Designing a minibinder against a Dokdonia thioredoxin domain

A tryptophan directly ahead of the thioredoxin-type Cys-Gly-Pro-Cys motif is the landmark of this site. The target is a thioredoxin domain-containing protein from Dokdonia, possibly just one domain of it, and the binder is a helical minibinder of 64 residues. All structures here are computed models, and the outcomes drawn from them are predictions, not measurements.

Target sequence: MKHIAFLLFISTVTLQAQEAKWYTDFDKAKKIAQRQGKPIIMYFTGSDWCGPCKMLKKDLWETDKFIQQADDFVLLEVDIPFREDIISPEQKKKNMKLQDKYNKDKSFPTVLLLDSNGKRKDEVSGYSMLRDTAPYYAFFNKARRSR

Starting binder: QKKLSLEEILKKFIEYNPDMFKYFFYYLKKFKKNGGDDDDDKKQLLILLRNILRNFKEFLKEVQ

Backbone model:
């Protein structure tokens, strides 16, 4: 009885750790993408102010359907929060530089496909009150086909 | 044919984006108090304004 309960506990702990891995360092993400032969998904969000981004998190990023395919990509989150306690000042400065280079329209949410060298290949953006995730899955399907 | 009035459209749009509008009005007040001369406040206000307008444009397409 105790040995079975211990094994079940270990199994439940490992299952609870299944989340997508999001990087915050672009240079690191590029190195990993190059080593693994994977494209980069660069996601621009405003975690504390962007209502559409918060809904997209619930409807896409946190879902099992997305998580099951997340390993096909190197995921990079570029958060532009207004509060000063969400990310470090150093991280905010780096993220603002990425926004100036890759998200010149300053649109949120915006999701880019980059190759492992950081070259822009594709884009999907916006998330409306209709809460339709189909354009995002079409984007991921297209990205996998172009590997 | 059930077309929403402008007032109903605006109410629904604001309800969808409460944090965006909270920060927009916060920085608008701060920007005006500082005489419009704070670069960081201006940058934050412009980000919010661009996203408010873009999201509203997309919202109008969906209610037509």
């Amino acid at each position: 009885m105790k040995h079975i309960a211990f094994l079940l506990f270990i199994s439940t702990v490992t299952l609870q750790a299944q989340e997508a891995k999001w990087y915050t360092d672009f240079d690191k993400a590029k190195k990993i993408a190059q080593r693994q032969g994977k494209p980069i998904i660069m996601y621009f969000t405003g975690s504390d102010w962007c209502g559409p981004c918060k809904m997209l998190k619930k409807d896409l990023w946190e879902t099992d359907k997305f998580i099951q395919q997340a390993d096909d990509f190197v995921l990079l989150e570029v958060d532009i929060p207004f509060r000063e306690d969400i990310i470090s000042p150093e991280q905010k400065k780096k993220n603002m530089k990425l926004q100036d280079k890759y998200n010149k329209d300053k649109s949120f949410p915006t999701v880019l496909l980059l190759d492992s060298n950081g070259k822009r290949k594709d884009e999907v953006s916006g998330y409306s009150m209709l809460r339709d995730t189909a354009p995002y899955y079409a984007f991921f399907n297209k990205a996998r086909r172009s590997r | 044919q059930k077309k929403l009035s402008l007032e109903e459209i605006l109410k629904k749009f604001i309800e969808y984006n409460p944090d965006m509008f909270k920060y927009f009005f916060y920085y608008l007040k701060k920007f005006k108090k500082n005489g419009g001369d704070d670069d960081d406040d201006k940058k934050q206000l412009l980000i919010l304004l661009r996203n408010i307008l873009r999201n509203f444009k997309e919202f109008l397409k969906e209610v037509q």

The binder's second and third helices initially gather around target Trp49 and Phe82, while its first helix reaches target Pro52 and Met129. Each mutant is made from the running best and compared with it. All substitutions are in the binder.

1. Problem: What do p.Asp19Lys and p.Tyr23Ile do in the second helix? Solution: The mutant is a poorer predicted binder and is dropped. Asp19 forms a salt bridge with target Lys54, and Tyr23 rests against target Asp48, Trp49 and Phe82. The mutant cannot be placed reliably, so its contacts are unknown. Charge repulsion and the loss of an aromatic ring are both plausible causes.

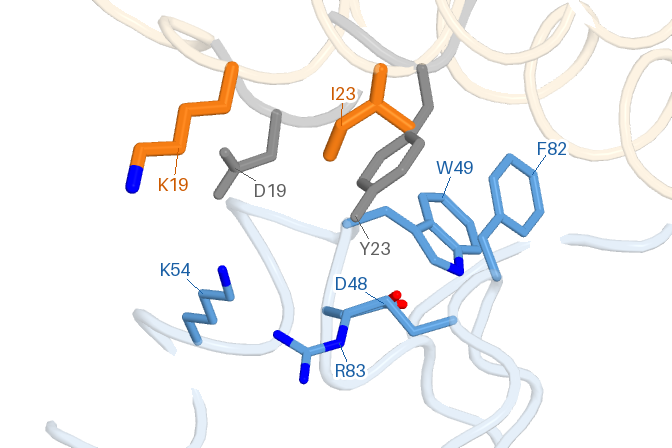
Binder p.Asp19Lys and p.Tyr23Ile near target Trp49, Lys54 and Phe82, with old side chains gray, new ones orange and target residues blue. The close-ups each come from a single predicted structure, whose polar contacts are dashed; the description keeps to bonds found in a majority of the models.

2. Problem: How does p.Arg50Ile fare in the third helix? Solution: It is predicted to be beneficial and gives the new running best. Arg50 holds a positive charge close to target Lys106. Isoleucine still touches that lysine, probably keeping the nonpolar contact while relieving the repulsion.

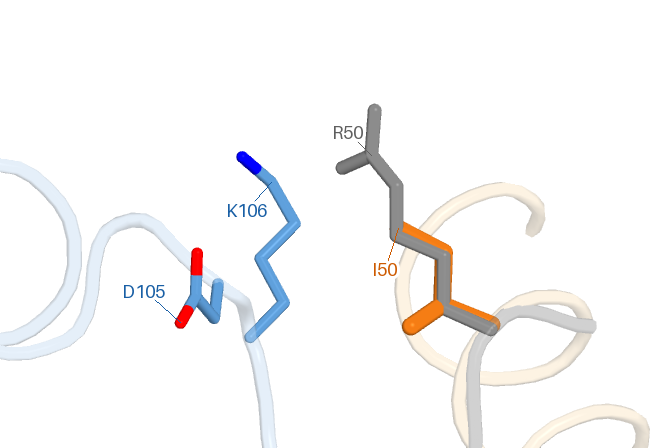
Binder p.Arg50Ile beside target Asp105 and Lys106.

3. Problem: What follows from p.Asn55Val, further along that helix? Solution: It is predicted to be neutral and is not kept. Asn55 only grazes target Pro52 and Phe108, whereas valine settles against Pro52. Binder Met20 meanwhile loses its backbone hydrogen bond to target Trp49, which may cancel any gain.

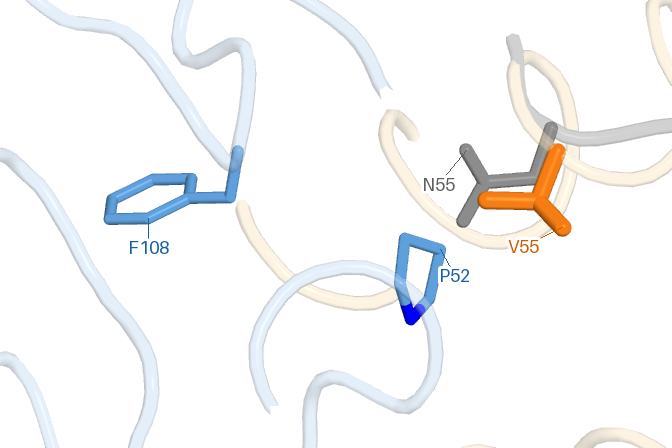
Binder p.Asn55Val with target Pro52 and Phe108.

4. Problem: What is the effect of p.Arg54Lys with p.Glu62Met near the C-terminus? Solution: The pair is predicted to be neutral, so the running best stands. The lysine stays against target Ser107 but lacks arginine's hydrogen bond to the target Asp105 backbone. Methionine trades glutamate's hydrogen bonds to target Ser128 and Met129 for nonpolar contact with Met129 and Leu130. Those bonds appear dispensable or replaceable.

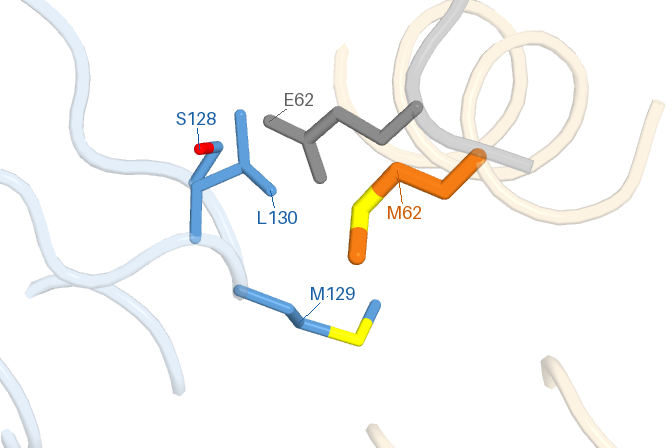
Binder p.Glu62Met alongside target Ser128, Met129 and Leu130.

5. Problem: How do p.Asn51Gln and p.Arg54His, a helical turn apart, perform? Solution: This is a far poorer predicted binder and is discarded. Asn51 lies against target Trp49 and Phe108 and hydrogen-bonds to the backbone of Lys106 and Phe108, while Arg54 bonds to that of target Asp105. No dependable binding mode emerges for the mutant. Glutamine's extra carbon may misplace the amide, though this pair cannot assign the blame.

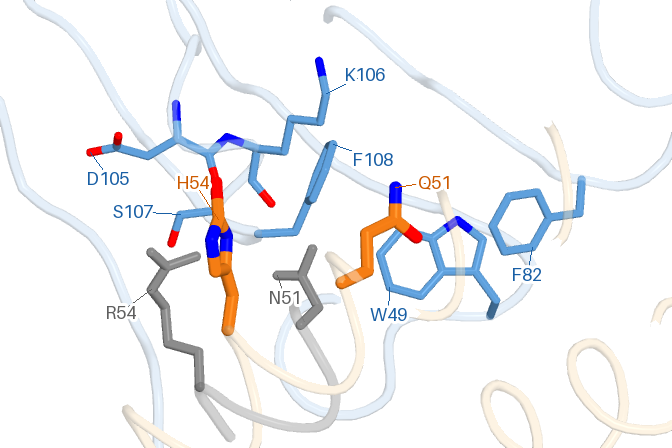
Binder p.Asn51Gln and p.Arg54His with target Trp49 and the Asp105 to Phe108 loop.

6. Problem: What does p.Tyr16Phe do in the first helix? Solution: The substitution is predicted to be neutral and is set aside. Tyrosine touches target Pro52 and Met129, and phenylalanine touches target Met55 and Met129. Either ring suits this nonpolar patch, so the hydroxyl seems unnecessary.

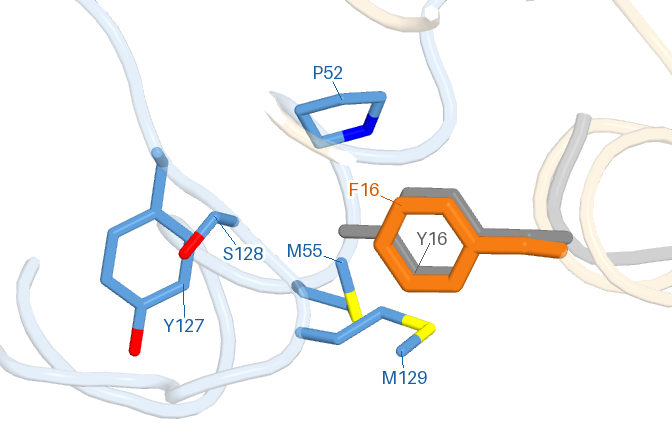
Binder p.Tyr16Phe among target Pro52, Met55 and Met129.

7. Problem: What comes of p.Met20Glu in the second helix with p.Gln44His in the third? Solution: The mutant is expected to be a stronger binder and becomes the running best. Glu20 retains methionine's contact and backbone hydrogen bond with target Trp49, and adds contact with Cys50 and a hydrogen bond to the Gly51 backbone. Gly51 begins a target helix, where free backbone NH groups suit a carboxylate. His44 meets target Phe82 as glutamine does, so Glu20 is the likelier contributor, although it is not tested alone.

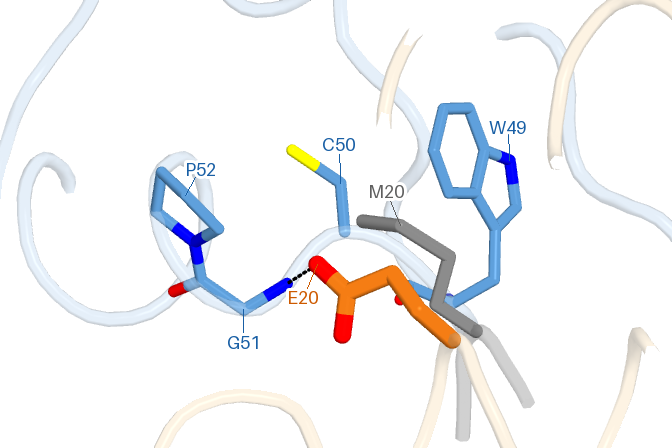
Binder p.Met20Glu at target Trp49, Cys50, Gly51 and Pro52.

8. Problem: How do the neighbors p.Asp19Pro and p.Glu20Met fare? Solution: They are predicted to be strongly deleterious, and neither is carried forward. Both new residues touch target Trp49, but position 19 loses its salt bridge to target Lys54, and position 20 loses its hydrogen bonds to target Trp49 and Gly51. Either loss could be responsible.

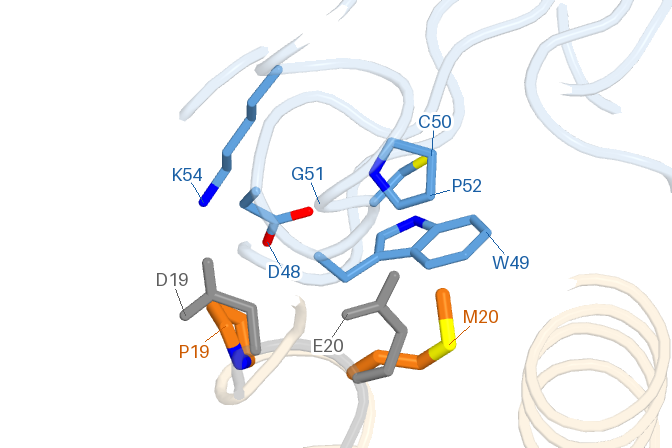
Binder p.Asp19Pro and p.Glu20Met around target Trp49, Gly51 and Lys54.

9. Problem: What happens with p.Glu58Arg, late in the third helix? Solution: The charge reversal is predicted to be neutral and is not adopted. Glu58 has no lasting contact with the target. Arginine reaches target Ser128, but this peripheral touch apparently adds little.

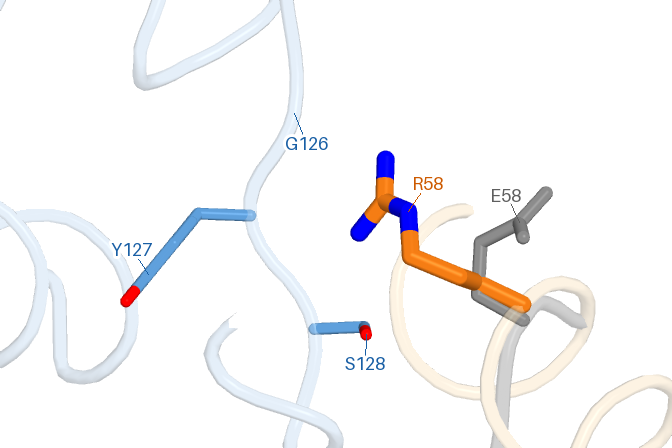
Binder p.Glu58Arg near target Tyr127 and Ser128.

10. Problem: How does p.Leu46Tyr affect the third helix? Solution: The mutant is neither a better nor a poorer predicted binder, and leucine stays. Both side chains lie against target Lys106, so the ring seems to offer nothing extra. Binder Arg54 regains its hydrogen bond to the target Asp105 backbone without evident benefit.

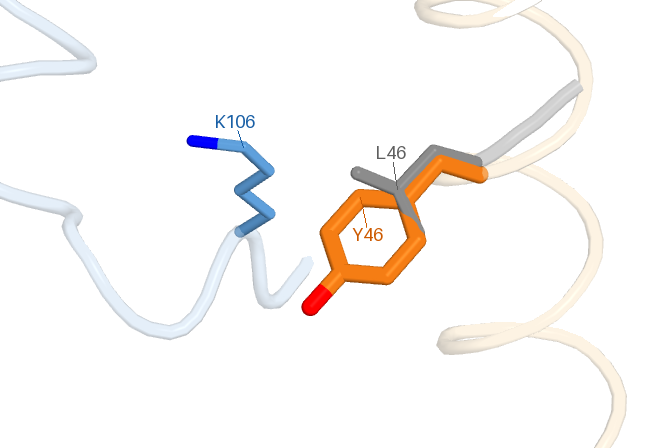
Binder p.Leu46Tyr next to target Lys106.

11. Problem: What does p.Asn51Met do by itself? Solution: It is expected to give a much weaker binder and is rejected. Methionine fits against target Trp49, Ser107 and Phe108 but cannot reproduce asparagine's hydrogen bonds to the backbone of Lys106 and Phe108. New contacts from binder Tyr16 and Lys43 do not compensate. Together with mutant 5, this suggests that the loop needs a short, precisely placed amide.

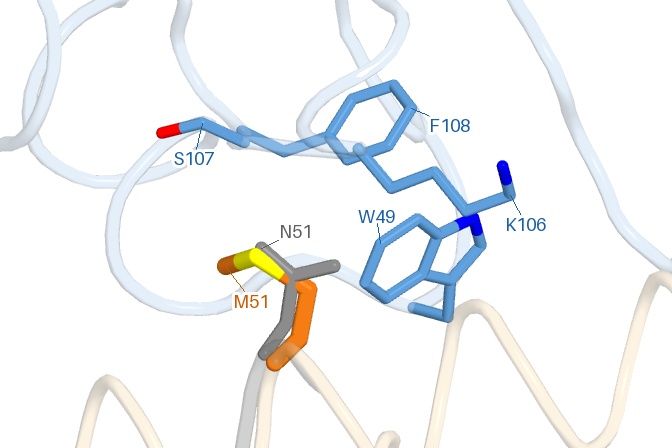
Binder p.Asn51Met among target Trp49, Lys106, Ser107 and Phe108.

12. Problem: What results from p.Asn17Phe, in the loop after the first helix, with p.Arg54His? Solution: The combination is predicted to be neutral and is left behind. Phenylalanine rests on target Pro52, which asparagine only skims, while histidine gives up arginine's contact with target Ser107. A gain and a loss may offset each other. That histidine is tolerated here points to Gln51 as the main trouble in mutant 5.

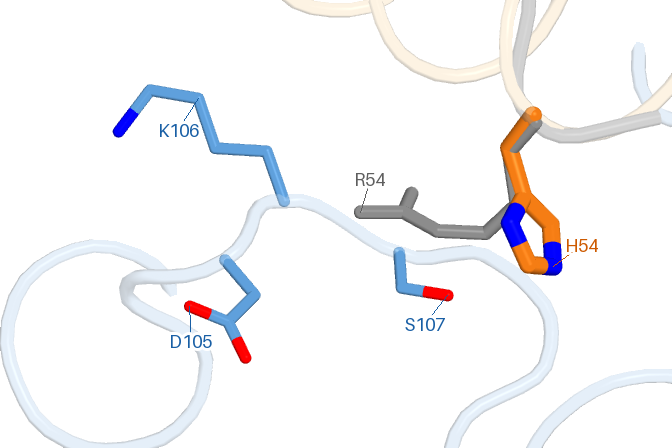
Binder p.Arg54His near target Asp105, Lys106 and Ser107.

13. Problem: How do p.His44Trp and p.Asn55Leu perform in the third helix? Solution: They make a far poorer predicted binder, leaving the running best unchanged. Histidine touches only target Phe82, whereas tryptophan also reaches Trp49, Ile80, Pro81 and Lys92. Leucine makes fuller contact than asparagine with target Pro52. Binder Tyr23, however, loses a hydrogen bond to target Asp48. The added bulk may disturb the fit, but the contacts do not clearly explain so large a drop.

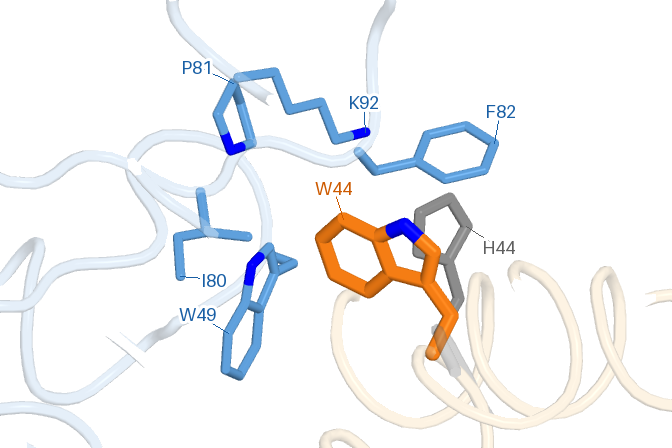
Binder p.His44Trp with target Trp49, Ile80, Pro81, Phe82 and Lys92.

14. Problem: What does p.Asn17Tyr do in the loop? Solution: It yields a better predicted binder, which takes over as the running best. Tyrosine turns a glancing touch on target Pro52 into steady contact, and aromatic faces pair well with proline rings. Phenylalanine makes the same contact in mutant 12, where the second substitution may mask a benefit.

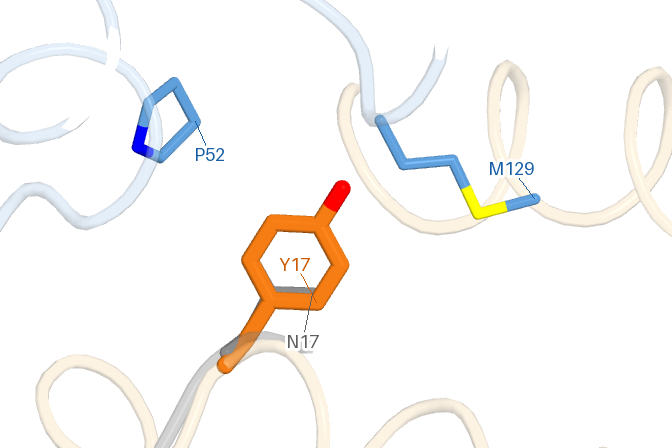
Binder p.Asn17Tyr with target Pro52 and Met129.

15. Problem: What is the effect of p.Asp40Lys and p.Glu58Val, toward opposite ends of the third helix? Solution: The pair is predicted to be beneficial, and both are carried forward. Asp40 has no stable target partner, but lysine forms a salt bridge with target Glu84. Valine, like glutamate, only brushes target Ser128. The new charge pair is the more visible explanation, though the substitutions are not separated.

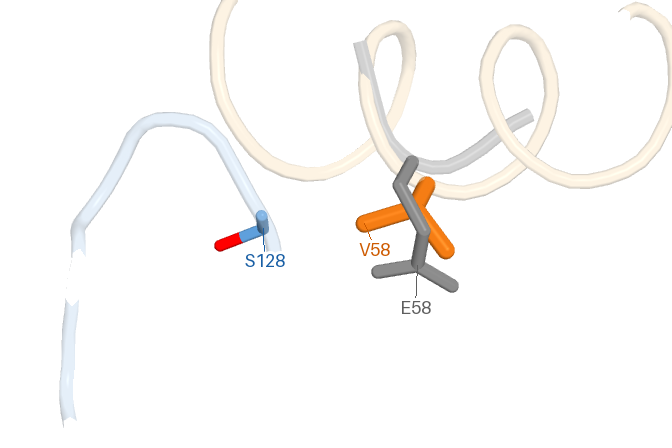
Binder p.Glu58Val near target Ser128.

16. Problem: How do p.Tyr23Arg and p.Leu48Val fare on adjacent helices? Solution: They are predicted to be neutral and are not retained. Arginine preserves tyrosine's contacts with target Asp48, Trp49 and Phe82 and bonds to the Asp48 backbone, its long, flat-tipped side chain perhaps standing in for the ring. Valine, like leucine, meets target Trp49 and Phe82. Elsewhere, polar gains include a salt bridge from binder Lys43 to target Asp100, while binder Leu46 and Ile50 leave target Lys106.

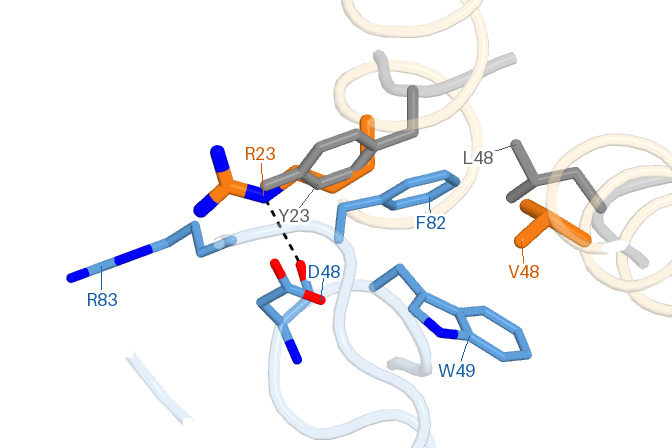
Binder p.Tyr23Arg and p.Leu48Val by target Asp48, Trp49 and Phe82.

17. Problem: What does p.Tyr23Ile do alone? Solution: The mutant is expected to be a weaker binder, so tyrosine remains. Isoleucine keeps target Trp49 but loses Asp48 and Phe82. Binder Asp19 and Glu20 also lose side-chain contact with Trp49, and the salt bridge to target Lys54 breaks. A short, branched residue seems unable to span this surface, which may partly explain mutant 1.

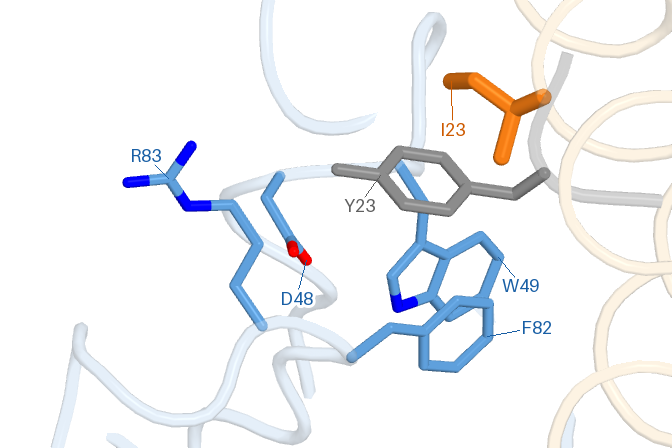
Binder p.Tyr23Ile facing target Asp48, Trp49 and Phe82.

18. Problem: What happens when p.Tyr16Phe is paired with p.Asp19Pro? Solution: The result is a better predicted binder and the new running best. Phe16 keeps tyrosine's contact with target Met129. Pro19 gives up the salt bridge but nestles against target Trp49, Gly51 and Lys54, and binder Glu20 recovers its backbone hydrogen bond to Trp49. Proline suits the start of a helix and is the likelier contributor, given mutant 6. In hindsight, losing Glu20 probably accounts for mutant 8.

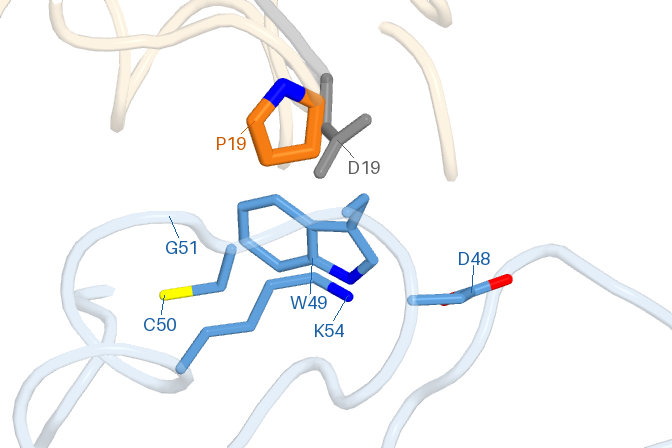
Binder p.Asp19Pro with target Trp49, Gly51 and Lys54.

19. Problem: What comes of p.Asp38Asn, in the loop before the third helix, with p.Val58Arg? Solution: The pair is predicted to be deleterious and is dropped. Neither residue at position 38 engages the target consistently, and arginine makes more contact with target Ser128 than valine does. The contacts do not account for this outcome.

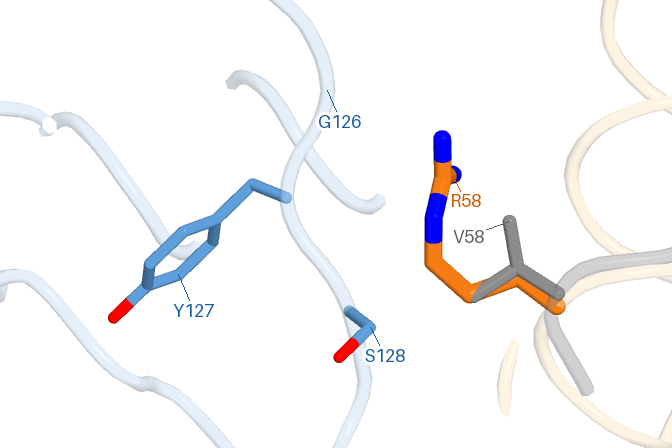
Binder p.Val58Arg near target Tyr127 and Ser128.

The overall best is mutant 18, a far better predicted binder than the starting design, with a confidently modeled interface. It carries p.Tyr16Phe, p.Asn17Tyr, p.Asp19Pro, p.Met20Glu, p.Asp40Lys, p.Gln44His, p.Arg50Ile and p.Glu58Val.

Final binder: QKKLSLEEILKKFIEFYPPEFKYFFYYLKKFKKNGGDDDKDKKHLLILLINILRNFKVFLKEVQ

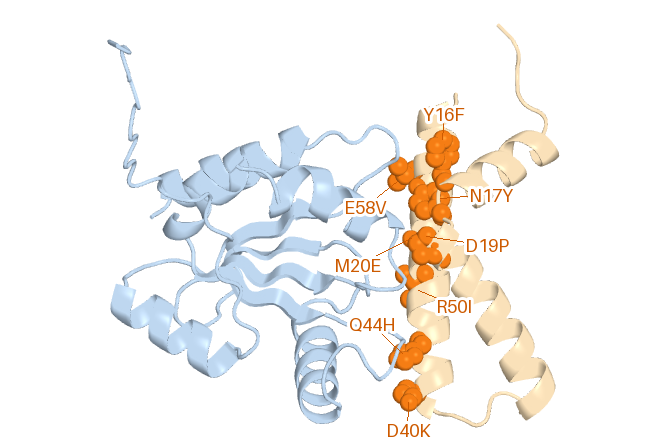
The final complex, with the target pale blue, the binder pale orange and side chains that differ from the start as orange spheres.

The predictions favor a binder that surrounds target Trp49 and satisfies the backbone nearby. Binder Asn51 bonds to target Lys106 and Phe108, and binder Glu20 to target Trp49 and Gly51. Position 23 needs the reach of tyrosine or arginine to cover target Asp48 and Phe82, with binder Ile47 and Leu48 adding nonpolar contact around Trp49.

Around this core, the models favor tyrosine at binder position 17 against target Pro52, an aromatic ring at 16 against target Met129, and uncharged isoleucine at 50 beside target Lys106. Pro19, His44 and Lys40, the last opposite target Glu84, each belong to a beneficial pair. Binder positions 46, 54 and 62 appear more tolerant.

The predictions argue against replacing Asn51, giving up Glu20, putting isoleucine at 23, or combining bulkier residues at 44 and 55. Extra contact is not expected to make up for lost hydrogen bonds to the target backbone at the heart of the site.